Our target was a nitrogen-regulation-associated phosphocarrier protein kinase/phosphorylase from Enterobacteriaceae, or possibly one domain of it. The site was a mostly helical surface with adjoining loops, rich in arginines and acidic residues, and the binder was an antibody Fv.

Target sequence: MASIYDSLHPAMLRALSMIAQEAEKHGLDLRLCGEMAGDPMCVAILIGLGYRHLSMNGRSVARVKYLLRHIDFEDAQTLARRSLEAQMATEVRHQVAAFMERRGMGGLIRGGL

Starting binder: VH: DVQLQESGPSLVKPSQTLSLTCSVTGDKVTNYMWSWIRKFPGNRLEYMGYVLHKGDSFYNPSLKSRISITRDTSKNQYYLDLNSVTTEDTATYYCANVGDDYWGQGTLVTVSA VL: DIVLTQSPATLSVTPGNSVSLSCRASQSVFNEFHWYQQKSHESPRLLIKFAKTSVSGIPSRFSGSGSGTDFTLSINSVETEDFGMYFCQQLLGAHVTFGGGTKLEIK

Modelled complex:
């Protein structure tokens, strides 16, 4: 399992972006499962990168569904574009935290408190 | 419902640490991200930084070596410490939440010999 | 750093007239952009969030427009309570900055 630090590293996000672009270019179905797919911080970026099919454990489902219902897709795209330009995972983590808090979704990333 | 109140010294000597408290009522300090902003003479505003839900903080790069923002969940407060102050740190200091429009009333801190 | 340049620095207006305040960003901030009002001896007050979205409790005479690099706050039929400072703010990521402000004063 990737650490929280590694999951939001810009190099990883750029790789995921390249995969998403190639899938779209070739009309392929884009899916993601695992720990990233259940983490609201990661999901906000993944949605912006074009991932639509996420598989996660049951504990994460309710939080991710709430995020998917309330996130603005164009805002998520903007967040994703900015994260691809970051230099460090900590910078990405702060960008997502600010994004979520400013939109009233901070409770999702505060880990259920 | 949420109310913020700054407290601390109004006068601090150069080279000392400026320490301010923001008392939060109406909700738990752990439910939001909280920030400090200051307004200099001449009406220039500077965003200083914020705390995350587990006490992690983000600092304005211009202040990162001197600034600390922390919280105490048992007292429902969060704090600003600004080290090695100079007269350039004379300002009105505000506590505020991130993403909402709750602000304290502000406290003027003068740095003078 | 993203620099926000507000113009004019001071705007004199007779109550009842309409005005527009400008803020230009040194690079695109998309819609990650707010407007604040601050009257003497008061805390800043959020007027418009995300460039164009009205904030609850703010009179409808305040409106925001623009995206990317050029943003405008419009005040239709200025009232005497509107005089004071106006600040723009960009929130692209964690690095928040403010413009230098526009003072709205009675003519």
């Amino acid at each position: 399992m990737a650490s929280i630090y590694d999951s939001l590293h810009p190099a990883m996000l750029r790789a995921l972006s390249m995969i998403a672009q190639e899938a779209e270019k070739h009309g392929l179905d884009l899916r993601l499962c695992g720990e990233m797919a259940g983490d609201p911080m990661c999901v906000a970026i993944l949605i912006g990168l074009g991932y639509r099919h996420l598989s996660m454990n049951g504990r994460s489902v309710a939080r991710v569904k709430y995020l998917l219902r309330h996130i603005d897709f164009e805002d998520a795209q903007t967040l994703a574009r900015r994260s691809l330009e970051a230099q460090m995972a900590t910078e990405v983590r702060h960008q997502v935290a600010a994004f979520m808090e400013r939109r009233g979704m901070g409770g999702l990333i505060r880990g259920g408190l | 419902d949420v109310q913020l109140q700054e407290s601390g010294p109004s006068l601090v000597k150069p080279s000392q640490t400026l320490s301010l408290t923001c008392s939060v009522t109406g909700d738990k300090v752990t439910n939001y991200m909280w920030s400090w902003i200051r307004k200099f003479p001449g009406n220039r505003l500077e965003y200083m930084g914020y705390v995350l839900h587990k006490g992690d903080s983000f600092y304005n790069p211009s202040l990162k070596s001197r600034i600390s923002i922390t919280r105490d969940t048992s007292k429902n407060q969060y704090y600003l410490d600004l080290n090695s102050v100079t007269t350039e740190d004379t300002a009105t200091y505000y506590c505020a939440n991130v993403g909402d429009d709750y602000w304290g009333q502000g406290t003027l801190v003068t740095v003078s010999a | 750093d993203i620099v926000l340049t507000q113009s004019p620095a001071t705007l004199s207006v007779t109550p009842g007239n309409s005005v527009s305040l400008s803020c230009r960003a040194s690079q695109s901030v998309f819609n990650e952009f707010h407007w604040y009002q601050q009257k003497s001896h008061e805390s800043p007050r959020l007027l418009i969030k995300f460039a164009k979205t009205s904030v609850s409790g703010i009179p409808s005479r305040f409106s925001g427009s623009g995206s990317g690099t050029d943003f405008t706050l419009s005040i239709n039929s200025v009232e005497t309570e509107d005089f004071g400072m106006y600040f723009c703010q960009q929130l692209l990521g964690a690095h928040v900055t403010f413009g230098g402000g526009t003072k709205l004063e009675i003519k």

Every structure and binding outcome here is a prediction, with no experimental measurement behind it. Each trial modified the running best, initially the starting binder. Binder residues are marked VH or VL and numbered sequentially along each chain; unmarked residues belong to the target.

## Trial 1: VL 92

We begin with VL L92→D, in CDR-L3, where the leucine lay against R82. Relative to the running best, the mutant was predicted to bind far worse. No reliable complex emerged. An acid beside an arginine sounds attractive, but aspartate is short and costly to bury, and probably could not replace leucine's nonpolar contact.

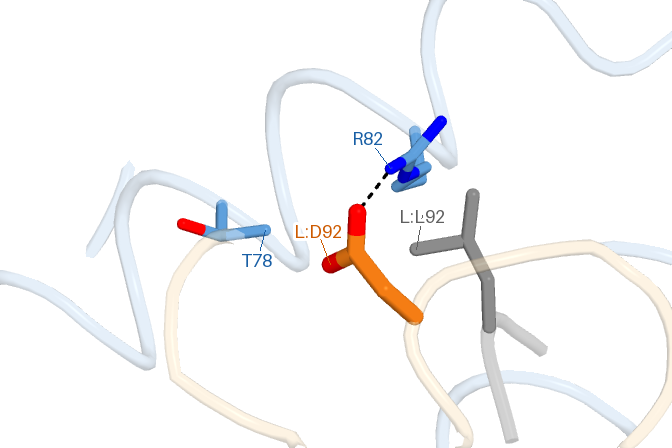
VL L92→D near T78 and R82, with the old side chain gray, the new one orange and target residues blue, as in all the close-ups. Only one of the repeated predictions is pictured each time, with dashes for its possible hydrogen bonds; the text goes by what most predictions agree on, which may be fewer bonds.

## Trial 2: VH 31 and VL 31, 50, 93

Next came VH N31→Y with VL N31→G, F50→W and G93→W. VH N31 and VL G93 made backbone hydrogen bonds to R110 and R102, respectively; VL N31 grazed D75, and VL F50 rested on R102 and R103.

Introducing these mutations lowered predicted binding. VH Y31 and VL W50 kept the old contacts, while VL G31 had no stable partner. VL W93 lay against R82, S83, A86 and Q95 but lost the bond to R102. Its bulk may have disturbed the loop, though no mutation was isolated.

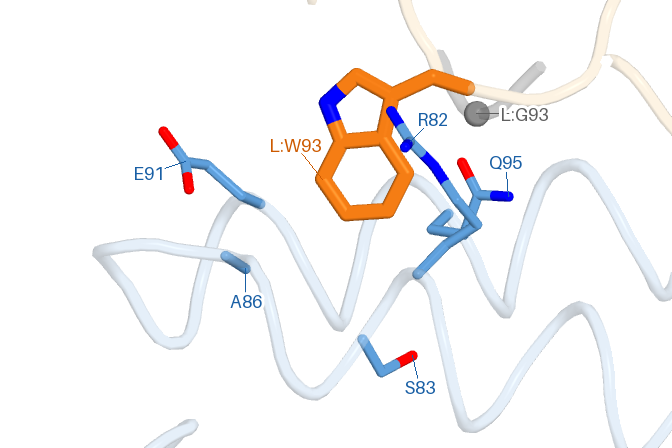
VL G93→W with R82, S83, A86, E91 and Q95.

## Trial 3: VL 92

VL L92→Q again replaced the leucine on R82. When it was made, predicted affinity was roughly preserved, and the running best stayed. Glutamine still lay on R82; VH M33 and VH H53 gained hydrogen bonds to E101 and R110, while VL G93 lost its bond to R102. A longer, neutral side chain apparently served where aspartate had not.

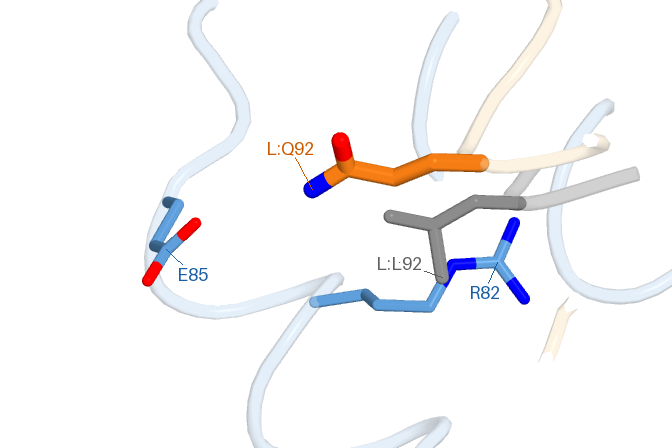
VL L92→Q with R82 and E85.

## Trial 4: VH 32

Consider VH Y32→F, at a CDR-H1 tyrosine that only brushed E101 and R110. Predicted affinity was neither raised nor lowered appreciably, and the mutation was not kept. Phenylalanine still brushed R110, so the hydroxyl probably contributed little.

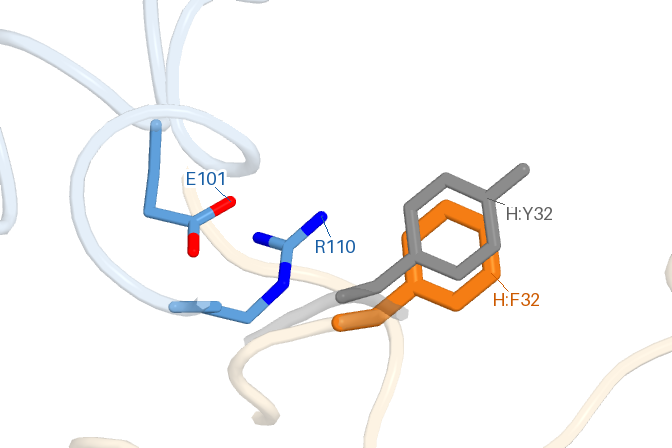
VH Y32→F with E101 and R110.

## Trial 5: VH 33 and VL 30, 91, 93

This trial combined VH M33→F with VL F30→Y, L91→G and G93→S. VH M33 sat on A97 and E101, and VL F30 on T78. VL L91 lay against R102, which also bonded to the backbones of VL L91 and VL G93.

When these were modeled, the complex was severely destabilized, with no dependable placement of the binder. Stripping a side chain from beside R102 was one possible cause among several.

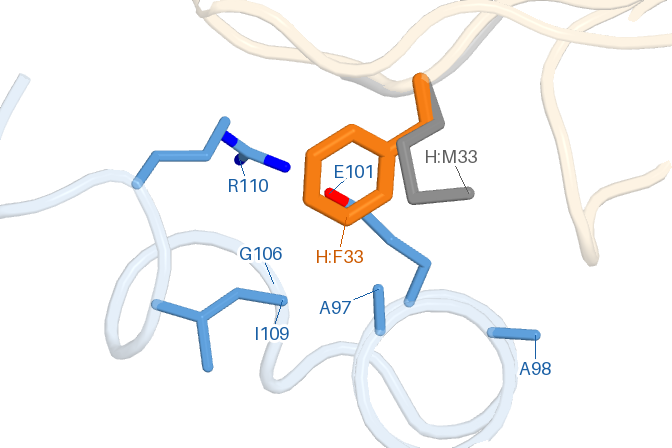
VH M33→F, laid onto the earlier design's pose, with A97, A98, E101, G106, I109 and R110.

## Trial 6: VH 30, 32, 52 and VL 91

Here VH T30→R, Y32→V and L52→F joined VL L91→K. VH T30 skimmed R110, VH Y32 skimmed E101 and R110, VH L52 contacted H94, and VL L91 held R102.

The result was predicted to be a far poorer binder than the running best, again without a trustworthy structure. New positive charges near R102 and R110 may have been repelled, although the other mutations could have contributed.

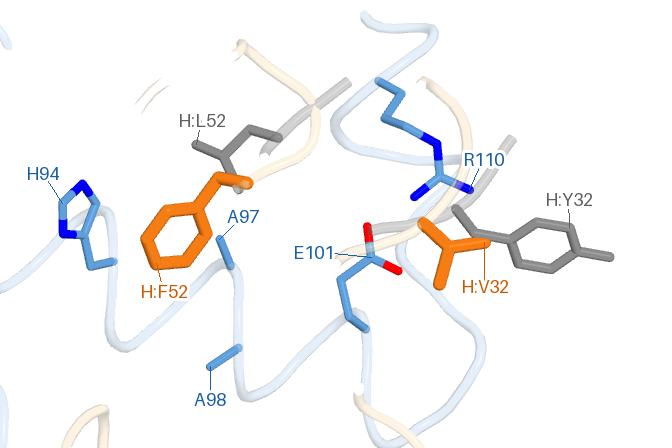
VH L52→F and Y32→V with H94, A97, A98, E101 and R110.

## Trial 7: VH 58

VH F58→A removed a CDR-H2 ring that leaned on H94. This design was predicted to bind better, and it became the running best.

Alanine still touched H94, VH D56 gained a hydrogen bond to it, and VH M33 added contact with A98 and a backbone bond to E101. VL L91 and VL G93 lost their bonds to R102. Removing the ring seems to have let VH settle more favorably against the helix.

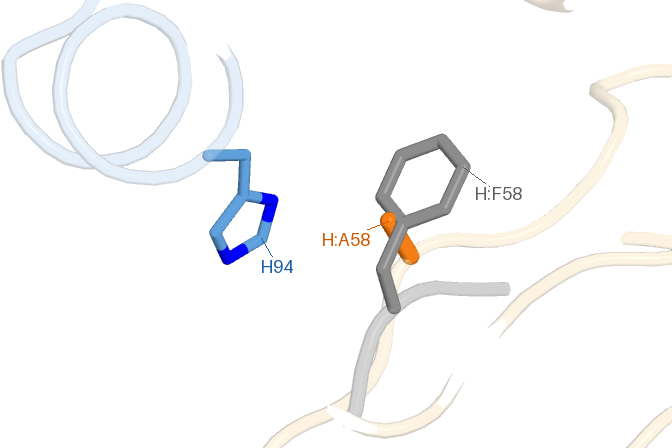
VH F58→A with H94.

## Trial 8: VH 53 and VL 31

We then had VH H53→V with VL N31→Y. The histidine now hydrogen-bonded to E101 and R110 and nestled against G106, I109 and R110; the asparagine bonded to D75.

Introducing the pair sharply lowered predicted binding. Valine retained only contact with R110, and tyrosine merely grazed E74. Losing polar contacts on both chains plausibly explained the drop.

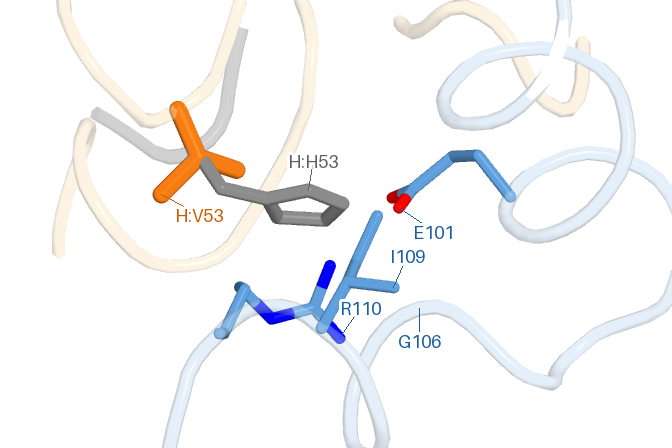
VH H53→V with E101, G106, I109 and R110.

## Trial 9: VH 98 and VL 92

VH V98→K, in CDR-H3, came with VL L92→D. The valine lay on E101 and R102, while the leucine met R82 through packing and a backbone bond.

With these in place, predicted affinity fell steeply, and no convincing complex formed. The aspartate had done similar harm alone, so we cannot judge the lysine.

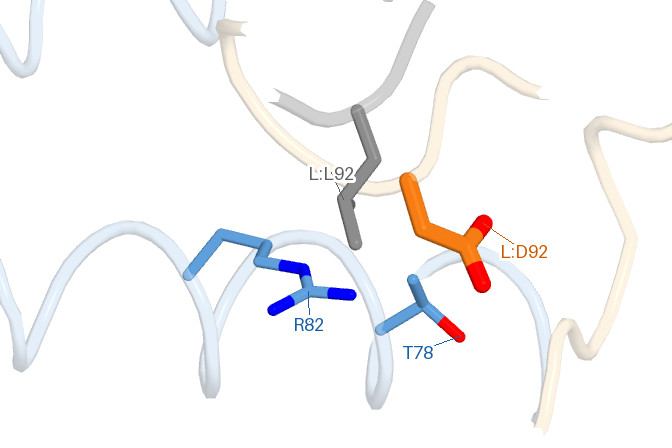
VL L92→D with T78 and R82.

## Trial 10: VL 30, 31

Consider VL F30→Y and N31→R, in CDR-L1. The phenylalanine covered T78 and R81, and the asparagine bonded to D75. Predicted affinity was raised, and both mutations were carried forward.

Tyrosine kept the packing and added a hydrogen bond to R81, while arginine formed salt bridges with D72 and D75. A long, positive side chain seems well matched to that acidic patch, though the pair shared the credit.

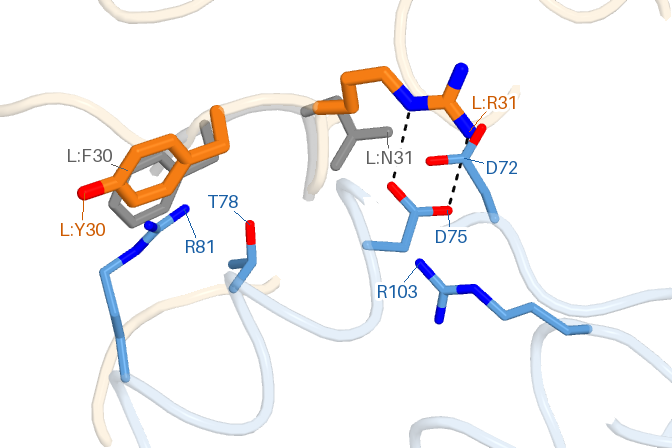
VL F30→Y and N31→R with D72, D75, T78, R81 and R103.

## Trial 11: VH 52, 98 and VL 91, 92

This set was VH L52→S and V98→T with VL L91→F and L92→S. VH L52 touched H94, VH V98 touched E101 and R102, VL L91 lay on R102, and the VL L92 backbone bonded to R82.

In the model, the complex was strongly destabilized. The serines kept their predecessors' partners, VL F91 stayed on R102 and added a backbone bond to R82, and VH Y50 engaged H94. However, VH T98 only skimmed A98 and R102. Lost nonpolar packing may have mattered, but the contacts hardly explain so large a drop.

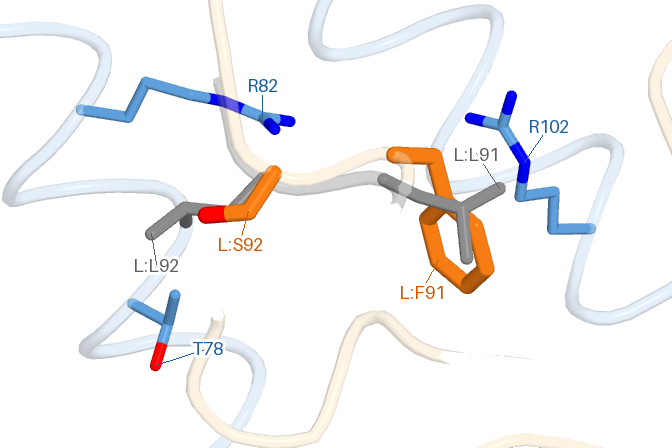
VL L91→F and L92→S with T78, R82 and R102.

## Trial 12: VH 52

VH L52→V shortened the leucine resting on H94. It was predicted to be on par with the running best and was not adopted. Valine made only glancing contact with H94 and A97, but VH Y50 gained a hydrogen bond to the H94 backbone, perhaps compensating.

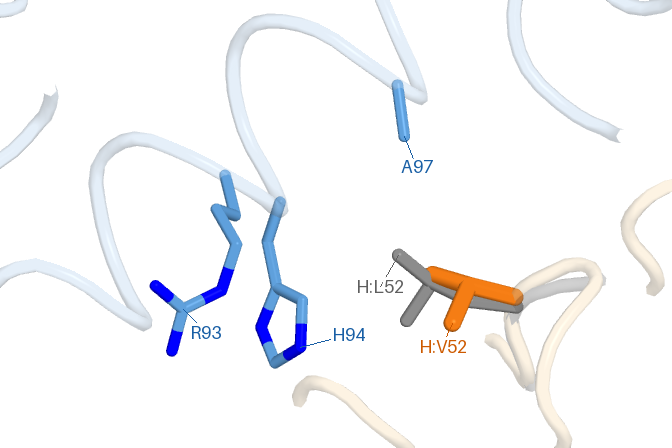
VH L52→V with R93, H94 and A97.

## Trial 13: VH 53 and VL 50

VH H53→V was paired with VL F50→Q. The histidine lay against I109 and R110, and the CDR-L2 phenylalanine against R102 and R103. Relative to the running best, this design was expected to bind far worse.

Valine reached only R110, glutamine exchanged the ring's packing for a hydrogen bond to R103, and VH M33 lost its bond to E101. Both designs with VH V53 had fared badly, casting suspicion on it, though it was never tested alone.

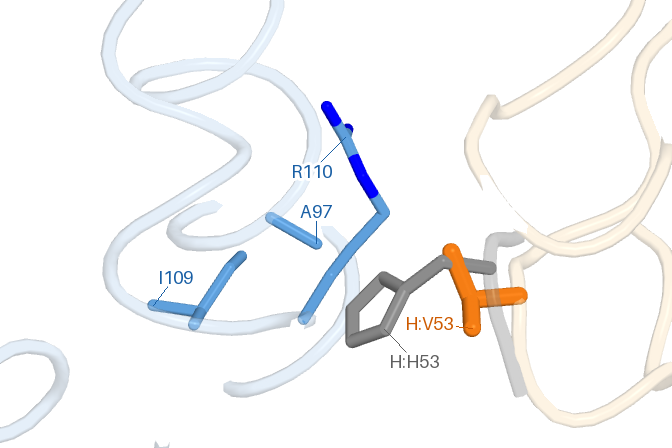
VH H53→V with A97, I109 and R110.

## Trial 14: VL 91, 92, 93, 96

CDR-L3 received VL L91→V, L92→Y, G93→D and V96→A. VL L91 lay on R102, and the VL L92 backbone bonded to R82; VL G93 and VL V96 scarcely reached R82 and R102, respectively. Introducing the set raised predicted binding, giving a new running best.

VL Y92 spread across T78, R82 and E85, hydrogen-bonding to E85. VL D93 formed a salt bridge with R82, and its backbone and that of VL V91 bonded to R102. VL A96 remained peripheral, while VH Y50 engaged H94. The loop as a whole apparently complemented the arginines better.

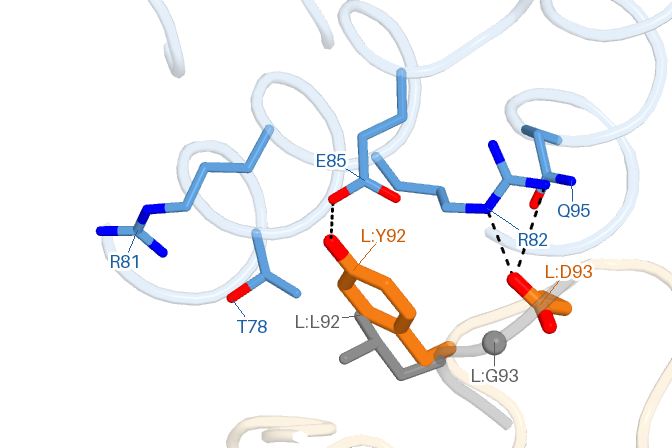
VL L92→Y and G93→D with T78, R81, R82, E85 and Q95.

## Trial 15: VH 54 and VL 92

Next, VH K54→E accompanied VL Y92→L. The lysine lay along L113 and bonded to its backbone; the tyrosine covered T78, R82 and E85. Predicted affinity was about preserved, and neither mutation was kept.

Glutamate barely reached R93, leucine contacted only R82, and VH H53 lost a bond to E101. VH L52 gained contact with A97. These losses cost surprisingly little, suggesting the tyrosine was not essential to the earlier gain.

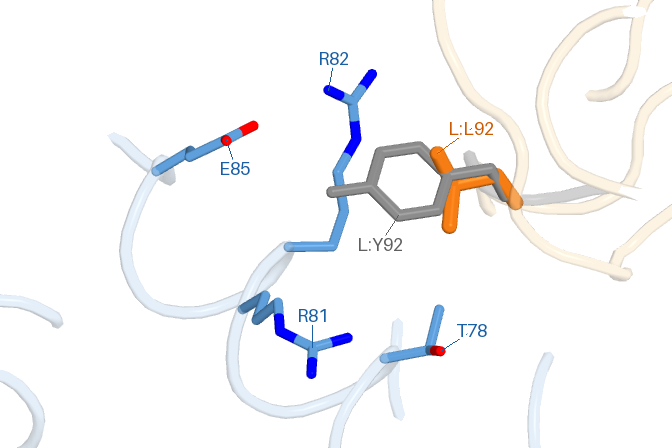
VL Y92→L with T78, R81, R82 and E85.

## Trial 16: VH 54 and VL 32

Consider VH K54→T with VL E32→S. The lysine held L113; the glutamate touched T78 and formed a salt bridge with R103, but sat near the like-charged D75. Predicted affinity hardly moved, so the running best stood.

Threonine found no steady partner, serine only brushed T78 and R103, and VH M33 and VH H53 lost their bonds to E101. Relief from repulsion by D75 may have offset the losses.

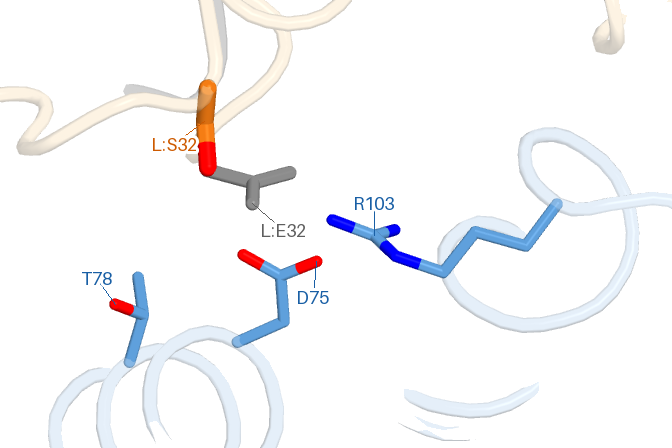
VL E32→S with D75, T78 and R103.

## Trial 17: VH 33, 57

VH M33→F came with VH S57→T. The methionine covered A97, A98 and E101, with a backbone bond to E101, while the serine grazed H94. When modeled, the complex was essentially unaffected, and the pair was not retained.

Phenylalanine kept that bond and traded A98 for I109 and R110; threonine still grazed H94. Either large hydrophobic side chain apparently fitted at VH 33, hinting that trial 5's trouble lay elsewhere.

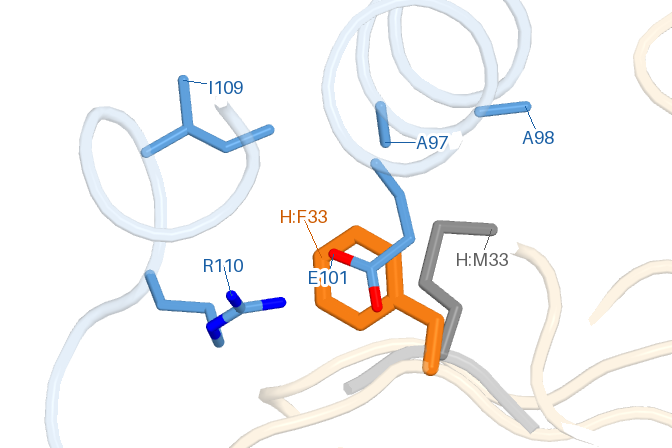
VH M33→F with A97, A98, E101, I109 and R110.

## Trial 18: VL 92

VL Y92→E replaced the ring spanning T78, R82 and E85. It was computed to be a poorer binder than the running best. Glutamate gained a salt bridge and a backbone bond with R82 but gave up the ring's packing, and VH Y50 left H94. Since leucine and glutamine had been tolerated and aspartate had not, negative charge here seemed unfavorable, perhaps because E85 was close.

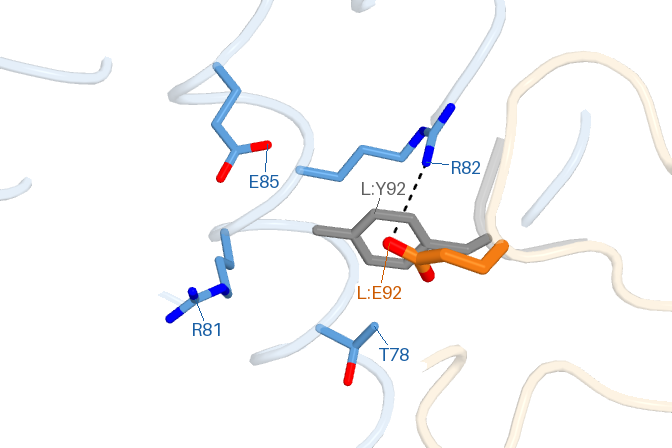
VL Y92→E with T78, R81, R82 and E85.

## What the predictions favor

The overall best came from trial 14 and was predicted to bind far better than the start, with a confidently modeled interface. It carried VH F58→A and VL F30→Y, N31→R, L91→V, L92→Y, G93→D and V96→A.

Final binder: VH: DVQLQESGPSLVKPSQTLSLTCSVTGDKVTNYMWSWIRKFPGNRLEYMGYVLHKGDSAYNPSLKSRISITRDTSKNQYYLDLNSVTTEDTATYYCANVGDDYWGQGTLVTVSA VL: DIVLTQSPATLSVTPGNSVSLSCRASQSVYREFHWYQQKSHESPRLLIKFAKTSVSGIPSRFSGSGSGTDFTLSINSVETEDFGMYFCQQVYDAHATFGGGTKLEIK

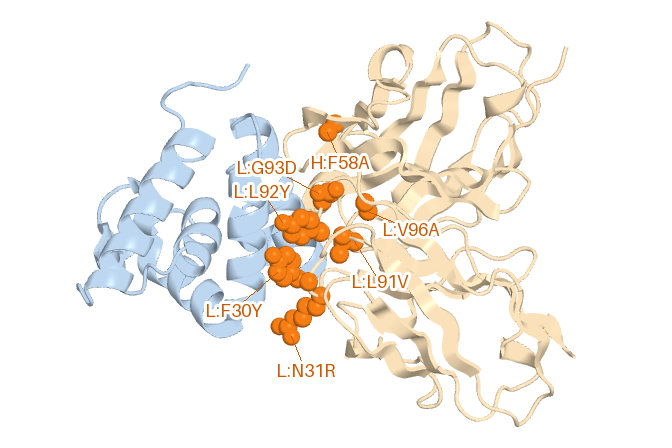
The final complex, with the target pale blue, the binder pale orange and side chains that differ from the start as orange spheres.

The predictions favored charges placed against particular partners: arginine at VL 31 for D72 and D75, and aspartate at VL 93 for R82. Around R102 and R103, they favored nonpolar packing from VL F50, VL V91 and VH V98, supported by CDR-L3 backbone bonds to R102. Tyrosine suited VL 30, while VL 92 accepted a sizeable uncharged residue.

On VH, they favored a large hydrophobic residue at 33, histidine at 53, and alanine over phenylalanine at 58, with VH Y50 and VH D56 bonding to H94. VH 54 and VL 32 appeared forgiving.

The clearest thing to avoid was an acid at VL 92. Valine at VH 53 and lysines beside R102 were also suspect, although they appeared only alongside other mutations.